Engineer: The target is the flagellar FliJ protein from Enterobacterales.

Target sequence: MSNPNPMVMLRDRAEETLSATTQALGTVQQSLQQAMAQHQQLQSYQCEYQQSLRQGMTGEGMSVAHLINHQAFIVSLGQVVKQHESQIDRCEQAVDRAKRRWVDDKQRLNAFDTLLERRQGVQALQEIRREQKLMDECAQRVSQRRVRP

Starting minibinder: GGDDDDDDDDDDAEAIARIFAAFPRLQDEIRALLNSDDDDDPDRTSAIVNLAIALLRMRIAFLRRYR

In silico complex, binder last:
Amino acid sequence: MSNPNPMVMLRDRAEETLSATTQALGTVQQSLQQAMAQHQQLQSYQCEYQQSLRQGMTGEGMSVAHLINHQAFIVSLGQVVKQHESQIDRCEQAVDRAKRRWVDDKQRLNAFDTLLERRQGVQALQEIRREQKLMDECAQRVSQRRVRP
Amino acid sequence: GGDDDDDDDDDDAEAIARIFAAFPRLQDEIRALLNSDDDDDPDRTSAIVNLAIALLRMRIAFLRRYR
């Protein structure tokens, strides 16, 4: 039994690292998708609220206290929207970093696979030459040895 | 007559008063969350956004009912 090939062990470690990087990429992509869906919902309700508020102001009128309350909420809502936009930017940057790590890990695995394919090719040629030499030596020994009586 | 209209308006006005009484407290909660030292926490930001969406839905429903 031959010992484990150290290059195969390194290649298998690179594959494990790629698997972990693939999972990490999926996680940050899911977080971005969730944040973007939240943002669309927030903006849709924000738009609907402002439209409903304009309609309420043009109808039978609105008390000054209610109008002040609505306007204060609009200011706070603007701050929430800006904070959420900053979160989405950070999520996009995290996705970009995760993609770059994934590419680096994939390239490393491919490099090990290429080196293993070249090494296996060299070893196959060496085994063919070794086997040919053994066959030549065996044939020479048989021709040189005397037959037993 | 007018008593019946006043009774229906009083029930709606009481529901409106309860909704508007809740708005300042909930708005204060948003302001407190926005002023937290953990502004970069994505879970906290997601919670603030969900609270804002809930408040938006309540305010839209109120405006549509009393248009």
């Amino acid at each position: 039994m031959s010992n484990p090939n150290p290059m195969v062990m390194l290649r298998d470690r690179a594959e494990e690292t790629l698997s972990a990087t693939t999972q990490a990429l999926g996680t940050v992509q899911q977080s971005l998708q969730q944040a973007m869906a939240q943002h669309q919902q927030l903006q849709s309700y924000q738009c609907e609220y402002q439209q409903s508020l304009r309609q309420g102001m043009t109808g039978e009128g609105m008390s000054v206290a209610h109008l002040i309350n609505h306007q204060a909420f609009i200011v706070s809502l603007g701050q929430v929207v800006k904070q959420h936009e900053s979160q989405i930017d950070r999520c996009e940057q995290a996705v970009d970093r995760a993609k770059r790590r994934w590419v680096d890990d994939k390239q490393r695995l491919n490099a090990f696979d290429t080196l293993l394919e070249r090494r296996q090719g060299v070893q196959a040629l060496q085994e063919i030459r070794r086997e040919q030499k053994l066959m030549d030596e065996c044939a020479q020994r048989v021709s040189q040895r005397r037959v037993r009586p | 007559g007018g008593d019946d209209d006043d009774d229906d308006d009083d029930d709606d006005a009481e529901a409106i008063a309860r909704i508007f009484a809740a708005f300042p407290r909930l708005q204060d909660e948003i302001r407190a969350l926005l002023n937290s030292d953990d502004d970069d926490d994505p879970d906290r930001t997601s919670a603030i956004v969900n609270l804002a969406i809930a408040l938006l839905r309540m305010r839209i429903a109120f405006l549509r009912r009393y248009r």

Analyst: The structures and binding outcomes here are all computer predictions rather than measurements.

Engineer: The first step swaps binder residues T45->V and L55->S. True or false: this variant is predicted to outperform the starting design.

Analyst: True, and both swaps carry forward. On the binder's second helix, V45 gives up threonine's hydrogen bond to target Q83 but still rests against H84 and Q87, where a nonpolar side chain may suffice. Binder S55 touches target F73 as leucine does, while binder Q27 loses that contact. These contacts don't explain the gain.

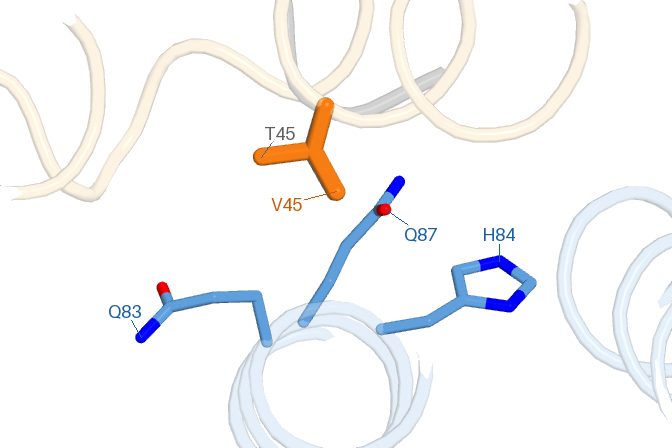
T45->V beside target Q83, H84 and Q87, with the old side chain gray, the new one orange and target residues blue. The close-ups each come from a single predicted structure, whose polar contacts are dashed; the description keeps to bonds found in a majority of the models.

Engineer: Do Q27->N, R57->K and L63->N weaken or strengthen the predicted grip?

Analyst: They strengthen it, making this the best design so far. On the first helix, N27 lies against target F73 and hydrogen-bonds to S76 and the A72 backbone, whereas glutamine only grazes S76. Binder K57 keeps the contact with target Y45, and N63 trades leucine's broad packing for a hydrogen bond to target S52. Well-placed short amides may be the reason, though no swap is isolated.

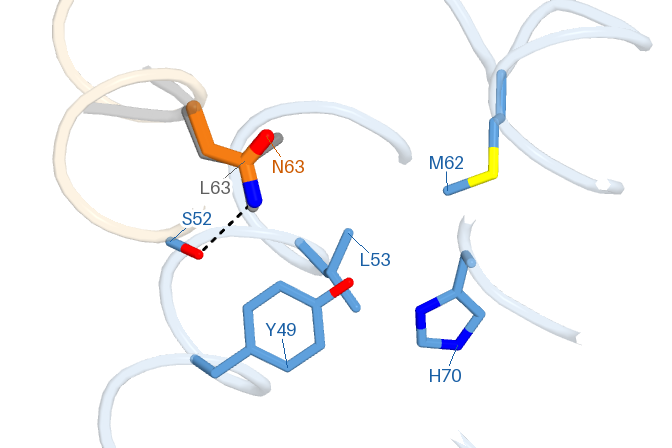
L63->N among target Y49, S52, L53 and H70.

Engineer: Claim: with R44->V, V49->Y and I60->Y, predicted binding about equals that of the best design so far.

Analyst: False; it is far worse. Binder V44 loses arginine's hydrogen bond to target Q83. The new tyrosines hydrogen-bond to target Q41 and E48, but binder S46 lets go of target Q38. The rings may be too bulky for the helix to sit properly.

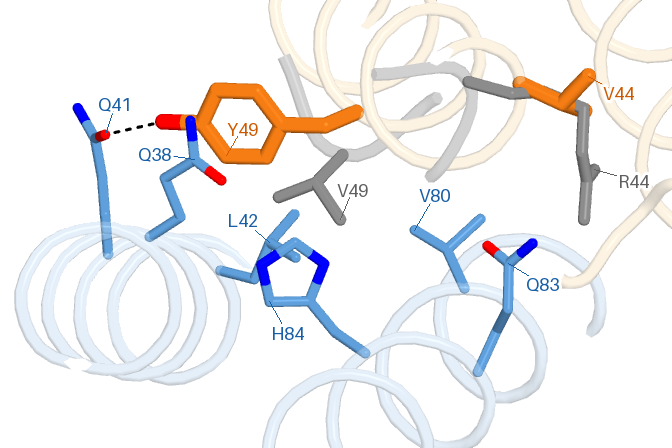
V49->Y and R44->V near target Q38, Q41, L42, Q83 and H84.

Engineer: Classify predicted binding after F23->M and P24->A as increased, decreased or unchanged.

Analyst: Increased, so both swaps join the best design so far. Each position only brushes target N69, before and after. Nearby, binder F20 gains contact with target H70 and a backbone hydrogen bond to N69. Removing proline might let the first helix settle, but its effect can't be separated from methionine's.

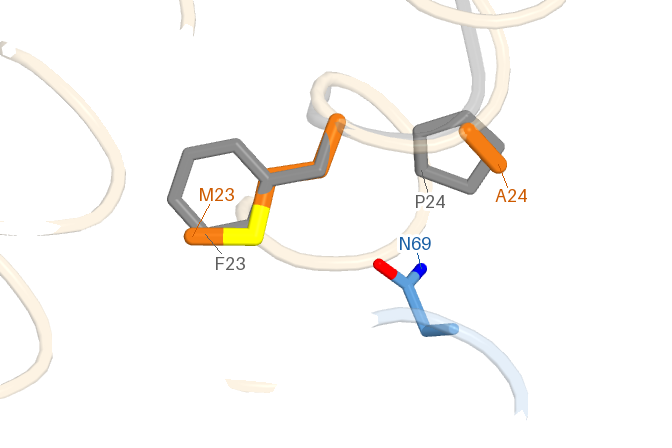
F23->M and P24->A beside target N69.

Engineer: True or false: F20->L with N63->L would outperform the best design so far.

Analyst: False, they tie in the prediction, and neither swap is kept. Binder L20 holds target H66 and N69 but loses H70. Binder L63 exchanges the hydrogen bond to target S52 for packing across Y49, S52, L53 and H70. Either both swaps are tolerated or their effects cancel.

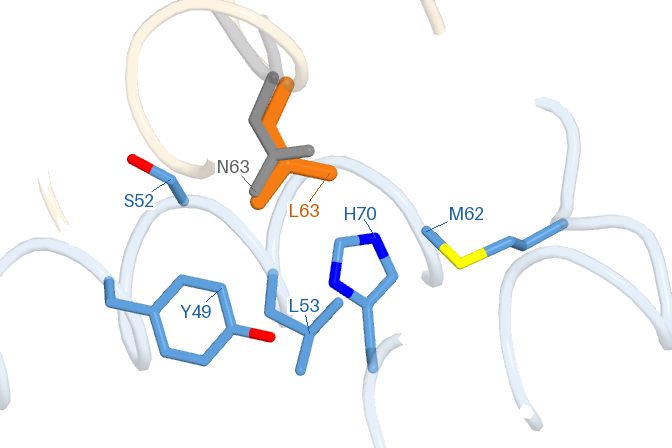
N63->L among target Y49, S52, L53 and H70.

Engineer: Do L34->I and R44->K loosen or tighten the modelled grip?

Analyst: Neither, so the design stays as it is. Both positions lose their hydrogen bonds to target Q83, while binder I34 still sits against target Q79 and V80. Bonding to Q83 appears dispensable.

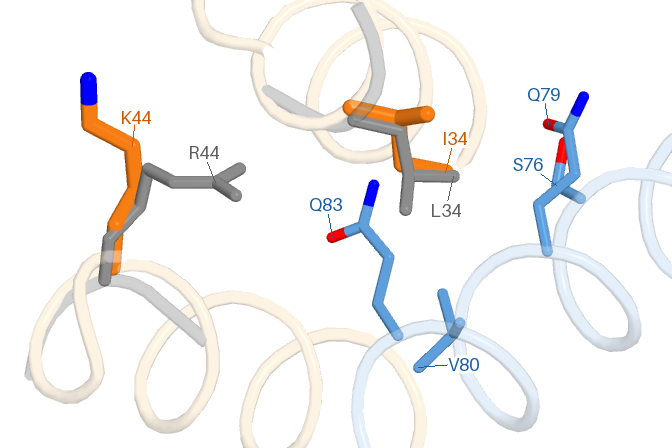
L34->I and R44->K near target Q79, V80 and Q83.

Engineer: Claim: L34->I paired with R64->I binds about as well as the best design so far.

Analyst: True as predicted, and the pair is not adopted. This time binder I34 retains the backbone hydrogen bond to target Q83. Binder I64 gives up arginine's salt bridge with target E48, suggesting that this charge pair adds little.

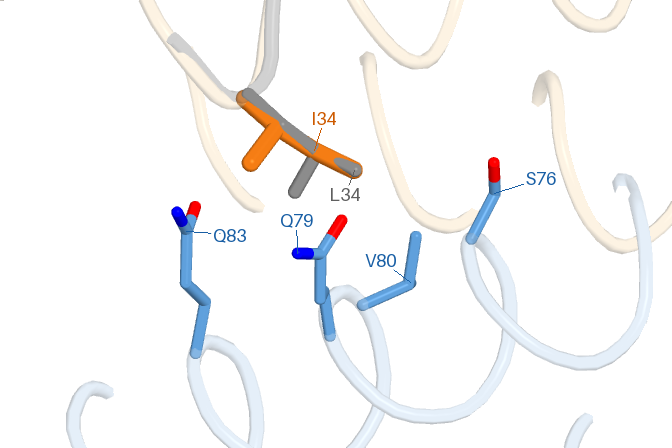
L34->I beside target S76, Q79, V80 and Q83.

Engineer: How would you classify the effect of A52->F, R59->L and N63->M on computed binding?

Analyst: Greatly decreased. Binder F52 reaches beyond target V80 to L42, F73 and L77. However, binder L59 cannot make arginine's hydrogen bonds to target Y49, N69 and H70, and binder M63 loses the bond to target S52. Extra nonpolar contact seems a poor substitute, and the new ring may also crowd the interface.

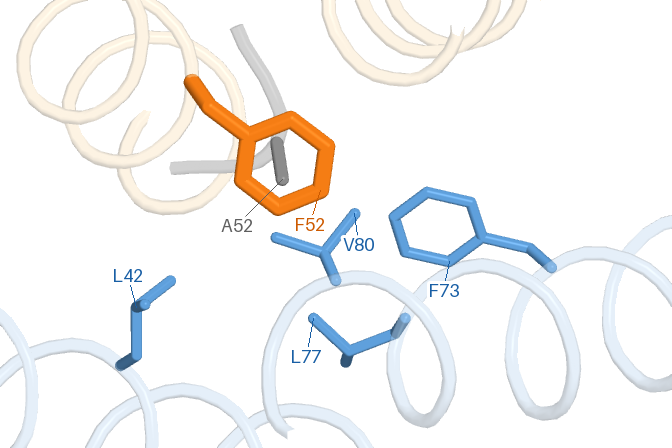
A52->F among target L42, F73, L77 and V80.

Engineer: True or false: V45->F, V49->T and L56->M would beat the best design so far.

Analyst: False, the variant is predicted to underperform. Binder M56 keeps leucine's partners, but F45 and T49 both lose target H84, and binder N50 loses its hydrogen bond to target Q38. The compact valines probably fit this patch better.

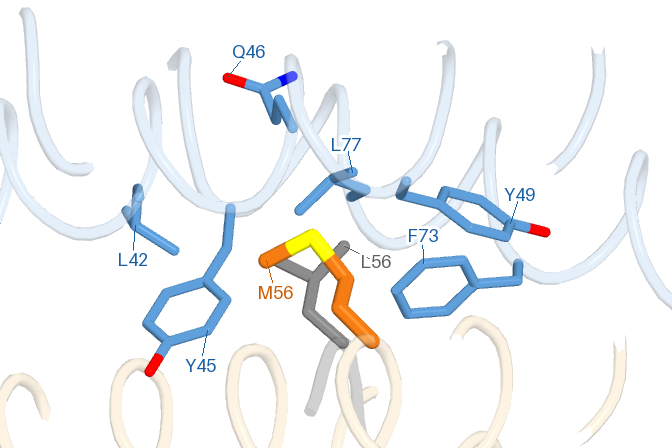
L56->M among target Y45, Q46, Y49, F73 and L77.

Engineer: Do I48->L and R59->A weaken or strengthen the expected hold?

Analyst: They weaken it sharply. Binder L48 still meets target V80. Binder A59 keeps only a contact with target Y49, losing F73 and all of arginine's hydrogen bonds. That makes position 59 the likelier cause.

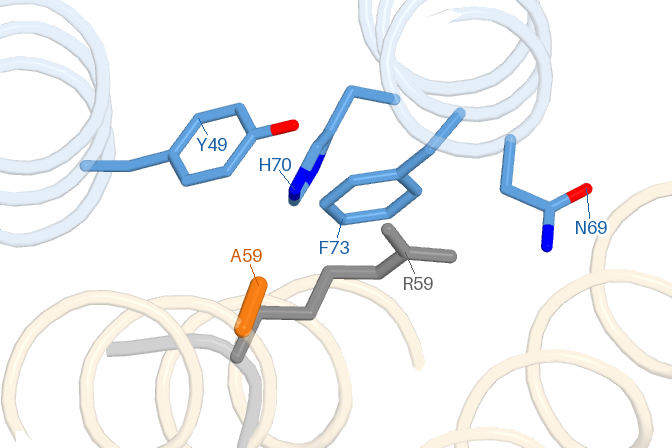
R59->A beside target Y49, N69, H70 and F73.

Engineer: Claim: F20->T, N27->M and P42->S leave predicted binding about equal.

Analyst: False; it is worse. Binder T20 has no lasting contact where phenylalanine covers target H66, N69 and H70. Binder M27 touches target A72 and F73 but lacks asparagine's hydrogen bonds. Loop position 42 only skims target Q87 either way, so the first helix probably accounts for the loss.

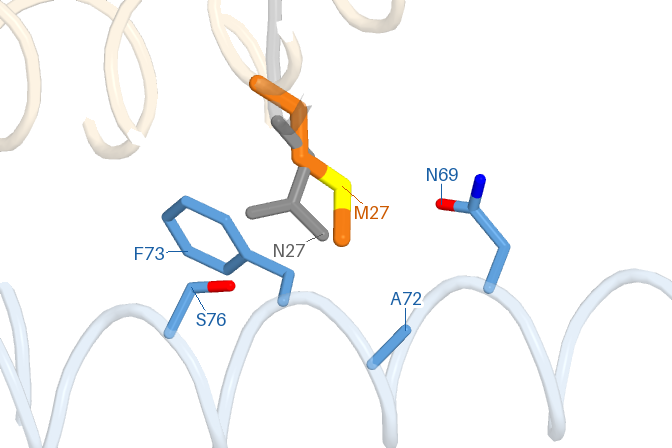
N27->M near target N69, A72, F73 and S76.

Engineer: Is modelled binding increased, decreased or unchanged by V49->I and S55->I?

Analyst: Decreased. Although larger than valine, binder I49 loses target L42. Binder I55 touches target F73 as serine does, while binder N27 comes away from that ring. Added bulk may disturb neighbouring contacts.

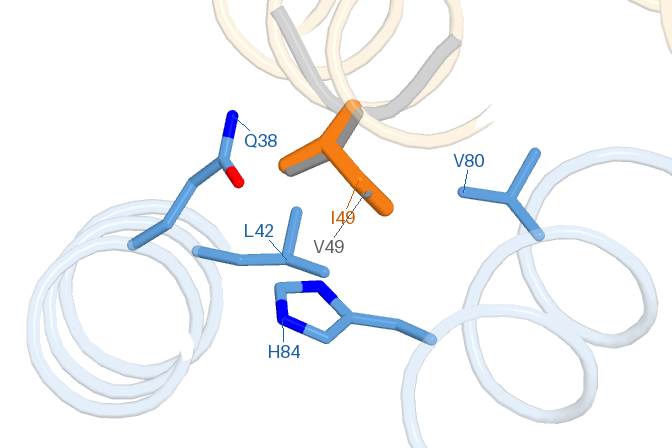
V49->I among target Q38, L42, V80 and H84.

Engineer: True or false: S46->A with R59->Y would outperform the best design so far.

Analyst: False, it is predicted to bind less well. Binder A46 keeps the backbone hydrogen bond to target Q38 but loses the hydroxyl's. Binder Y59 lies against target Y49, N69, H70 and F73, yet hydrogen-bonds only to N69. Tyrosine may replace arginine's bulk but only part of its polar role.

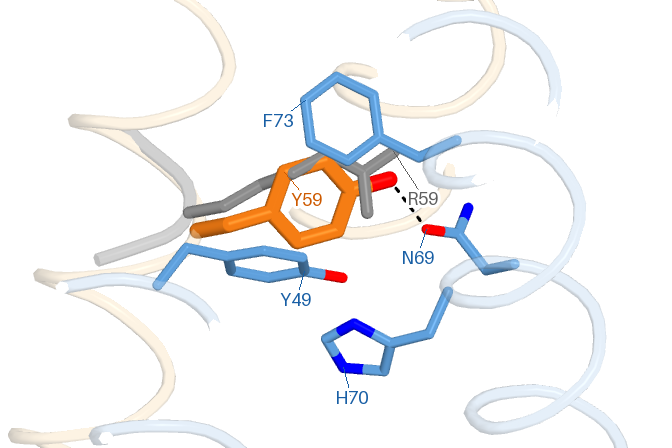
R59->Y beside target Y49, N69, H70 and F73.

Engineer: Do F20->M, I30->S and I60->V strengthen or weaken the predicted grip?

Analyst: They weaken it. Binder M20 trades target H70 for A65, binder V60 loses target Y45, and position 30 remains marginal. Binder R59 also loses its hydrogen bonds to target Y49 and H70, so it may depend on the surrounding packing.

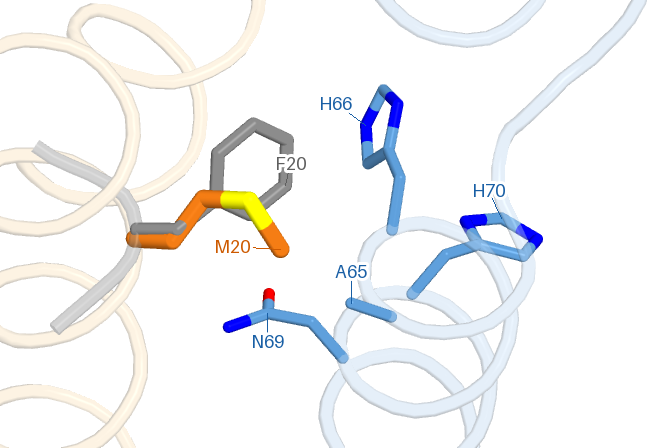
F20->M near target A65, H66, N69 and H70.

Engineer: Claim: the variant with I48->V and R64->F about matches the best design so far.

Analyst: True, predicted binding is about equal, and neither swap carries forward. The smaller V48 still reaches target V80. Binder F64 has no stable partner, so the salt bridge to target E48 again looks optional.

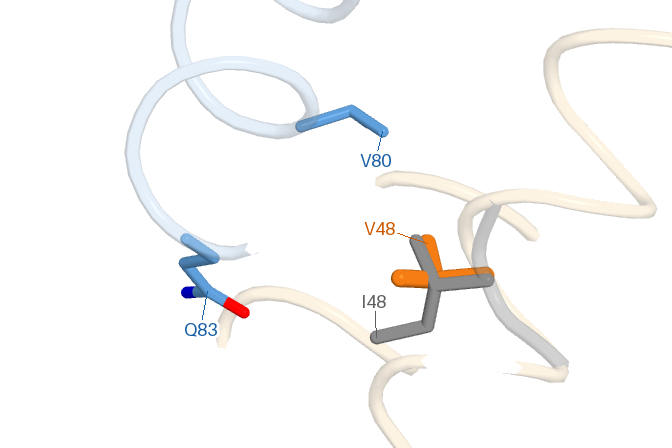
I48->V beside target V80 and Q83.

Engineer: Classify the effect of R31->P and N50->I on predicted binding.

Analyst: Decreased. Binder I50 cannot make asparagine's hydrogen bond to target Q38. Position 31 hardly meets the target either way, but proline may distort the first helix, which would fit binder F20 losing target H70 and binder N27 shifting its bonding from target A72 to N69.

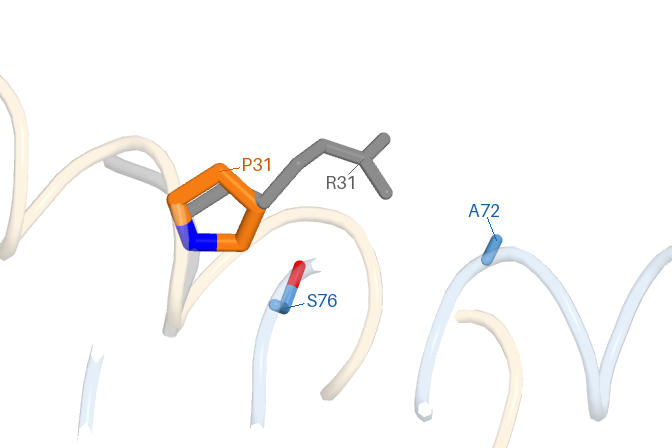
R31->P near target A72 and S76.

Engineer: True or false: F20->Y with I30->E would beat the best design so far.

Analyst: False, it falls far behind in the prediction. Binder E30 gains a hydrogen bond to target S76, but binder Y20 loses target H70 and the backbone bond to N69. The added hydroxyl, or a charge replacing nonpolar isoleucine, could unsettle the first helix.

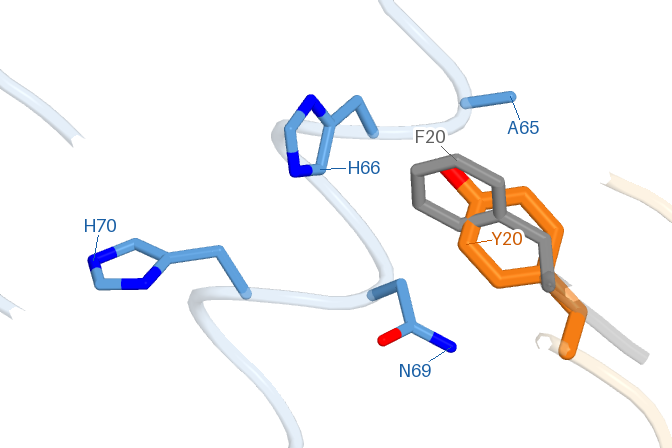
F20->Y near target A65, H66, N69 and H70.

Engineer: Do V49->S and K57->P loosen or tighten the computed hold?

Analyst: They loosen it greatly. Binder S49 keeps target Q38 but loses L42 and H84, and binder P57 loses target Y45. Proline lacks the backbone hydrogen a helix needs, so it probably disrupts the main binding helix.

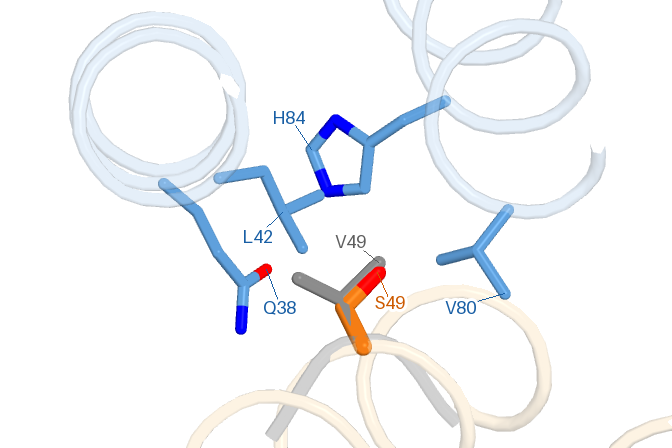
V49->S among target Q38, L42, V80 and H84.

Engineer: Claim: a step with L34->E, V45->A and S46->E leaves predicted binding about the same.

Analyst: False; it is much worse, and the binder shifts on the target. Binder E34 loses target Q79, V80 and Q83, binder A45 loses target H84 and Q87, and binder E46 touches target Q87 instead of bonding to Q38. Charge likely suits the patch around target V80 poorly, though any of these swaps could contribute.

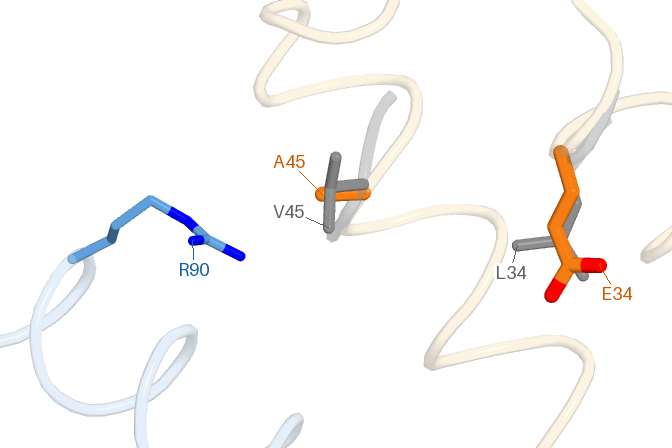
L34->E and V45->A with target R90, the old binder laid onto the new pose.

Engineer: Which design is best overall?

Analyst: The one from the fourth step, predicted to bind far better than the start. It carries F23->M, P24->A, Q27->N, T45->V, L55->S, R57->K and L63->N.

Final sequence: GGDDDDDDDDDDAEAIARIFAAMARLNDEIRALLNSDDDDDPDRVSAIVNLAIASLKMRIAFNRRYR

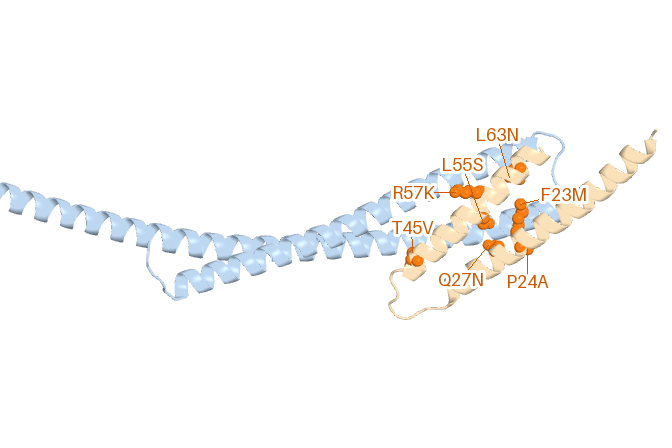
The final complex, with the target pale blue, the binder pale orange and side chains that differ from the start as orange spheres.

Engineer: What does this target want from a binder?

Analyst: The swaps come in groups, so individual roles are inferred. The predictions favor a second helix with an aliphatic face: binder V45 and V49 against target H84, I48 and A52 against target V80, and I53, L56 and I60 around target Y45. Polar residues flank it, with binder S46 and N50 bonding to target Q38, and binder R59 to target Y49, N69 and H70. Every variant replacing binder R59 or V49 fares worse.

On the first helix, they favor a large nonpolar residue such as F20 against target H66 and N69, a short amide at 27 for target A72 and S76, and leucine or isoleucine at 34 beside target V80. Binder positions 44, 63 and 64 look more forgiving.

They disfavor variants with proline inside a helix, acidic residues at binder 30, 34 or 46, or aromatic rings at binder 45, 49, 52 or 60. Added contacts generally fail to pay when the hydrogen bonds to target Q38, or those from binder R59, are lost.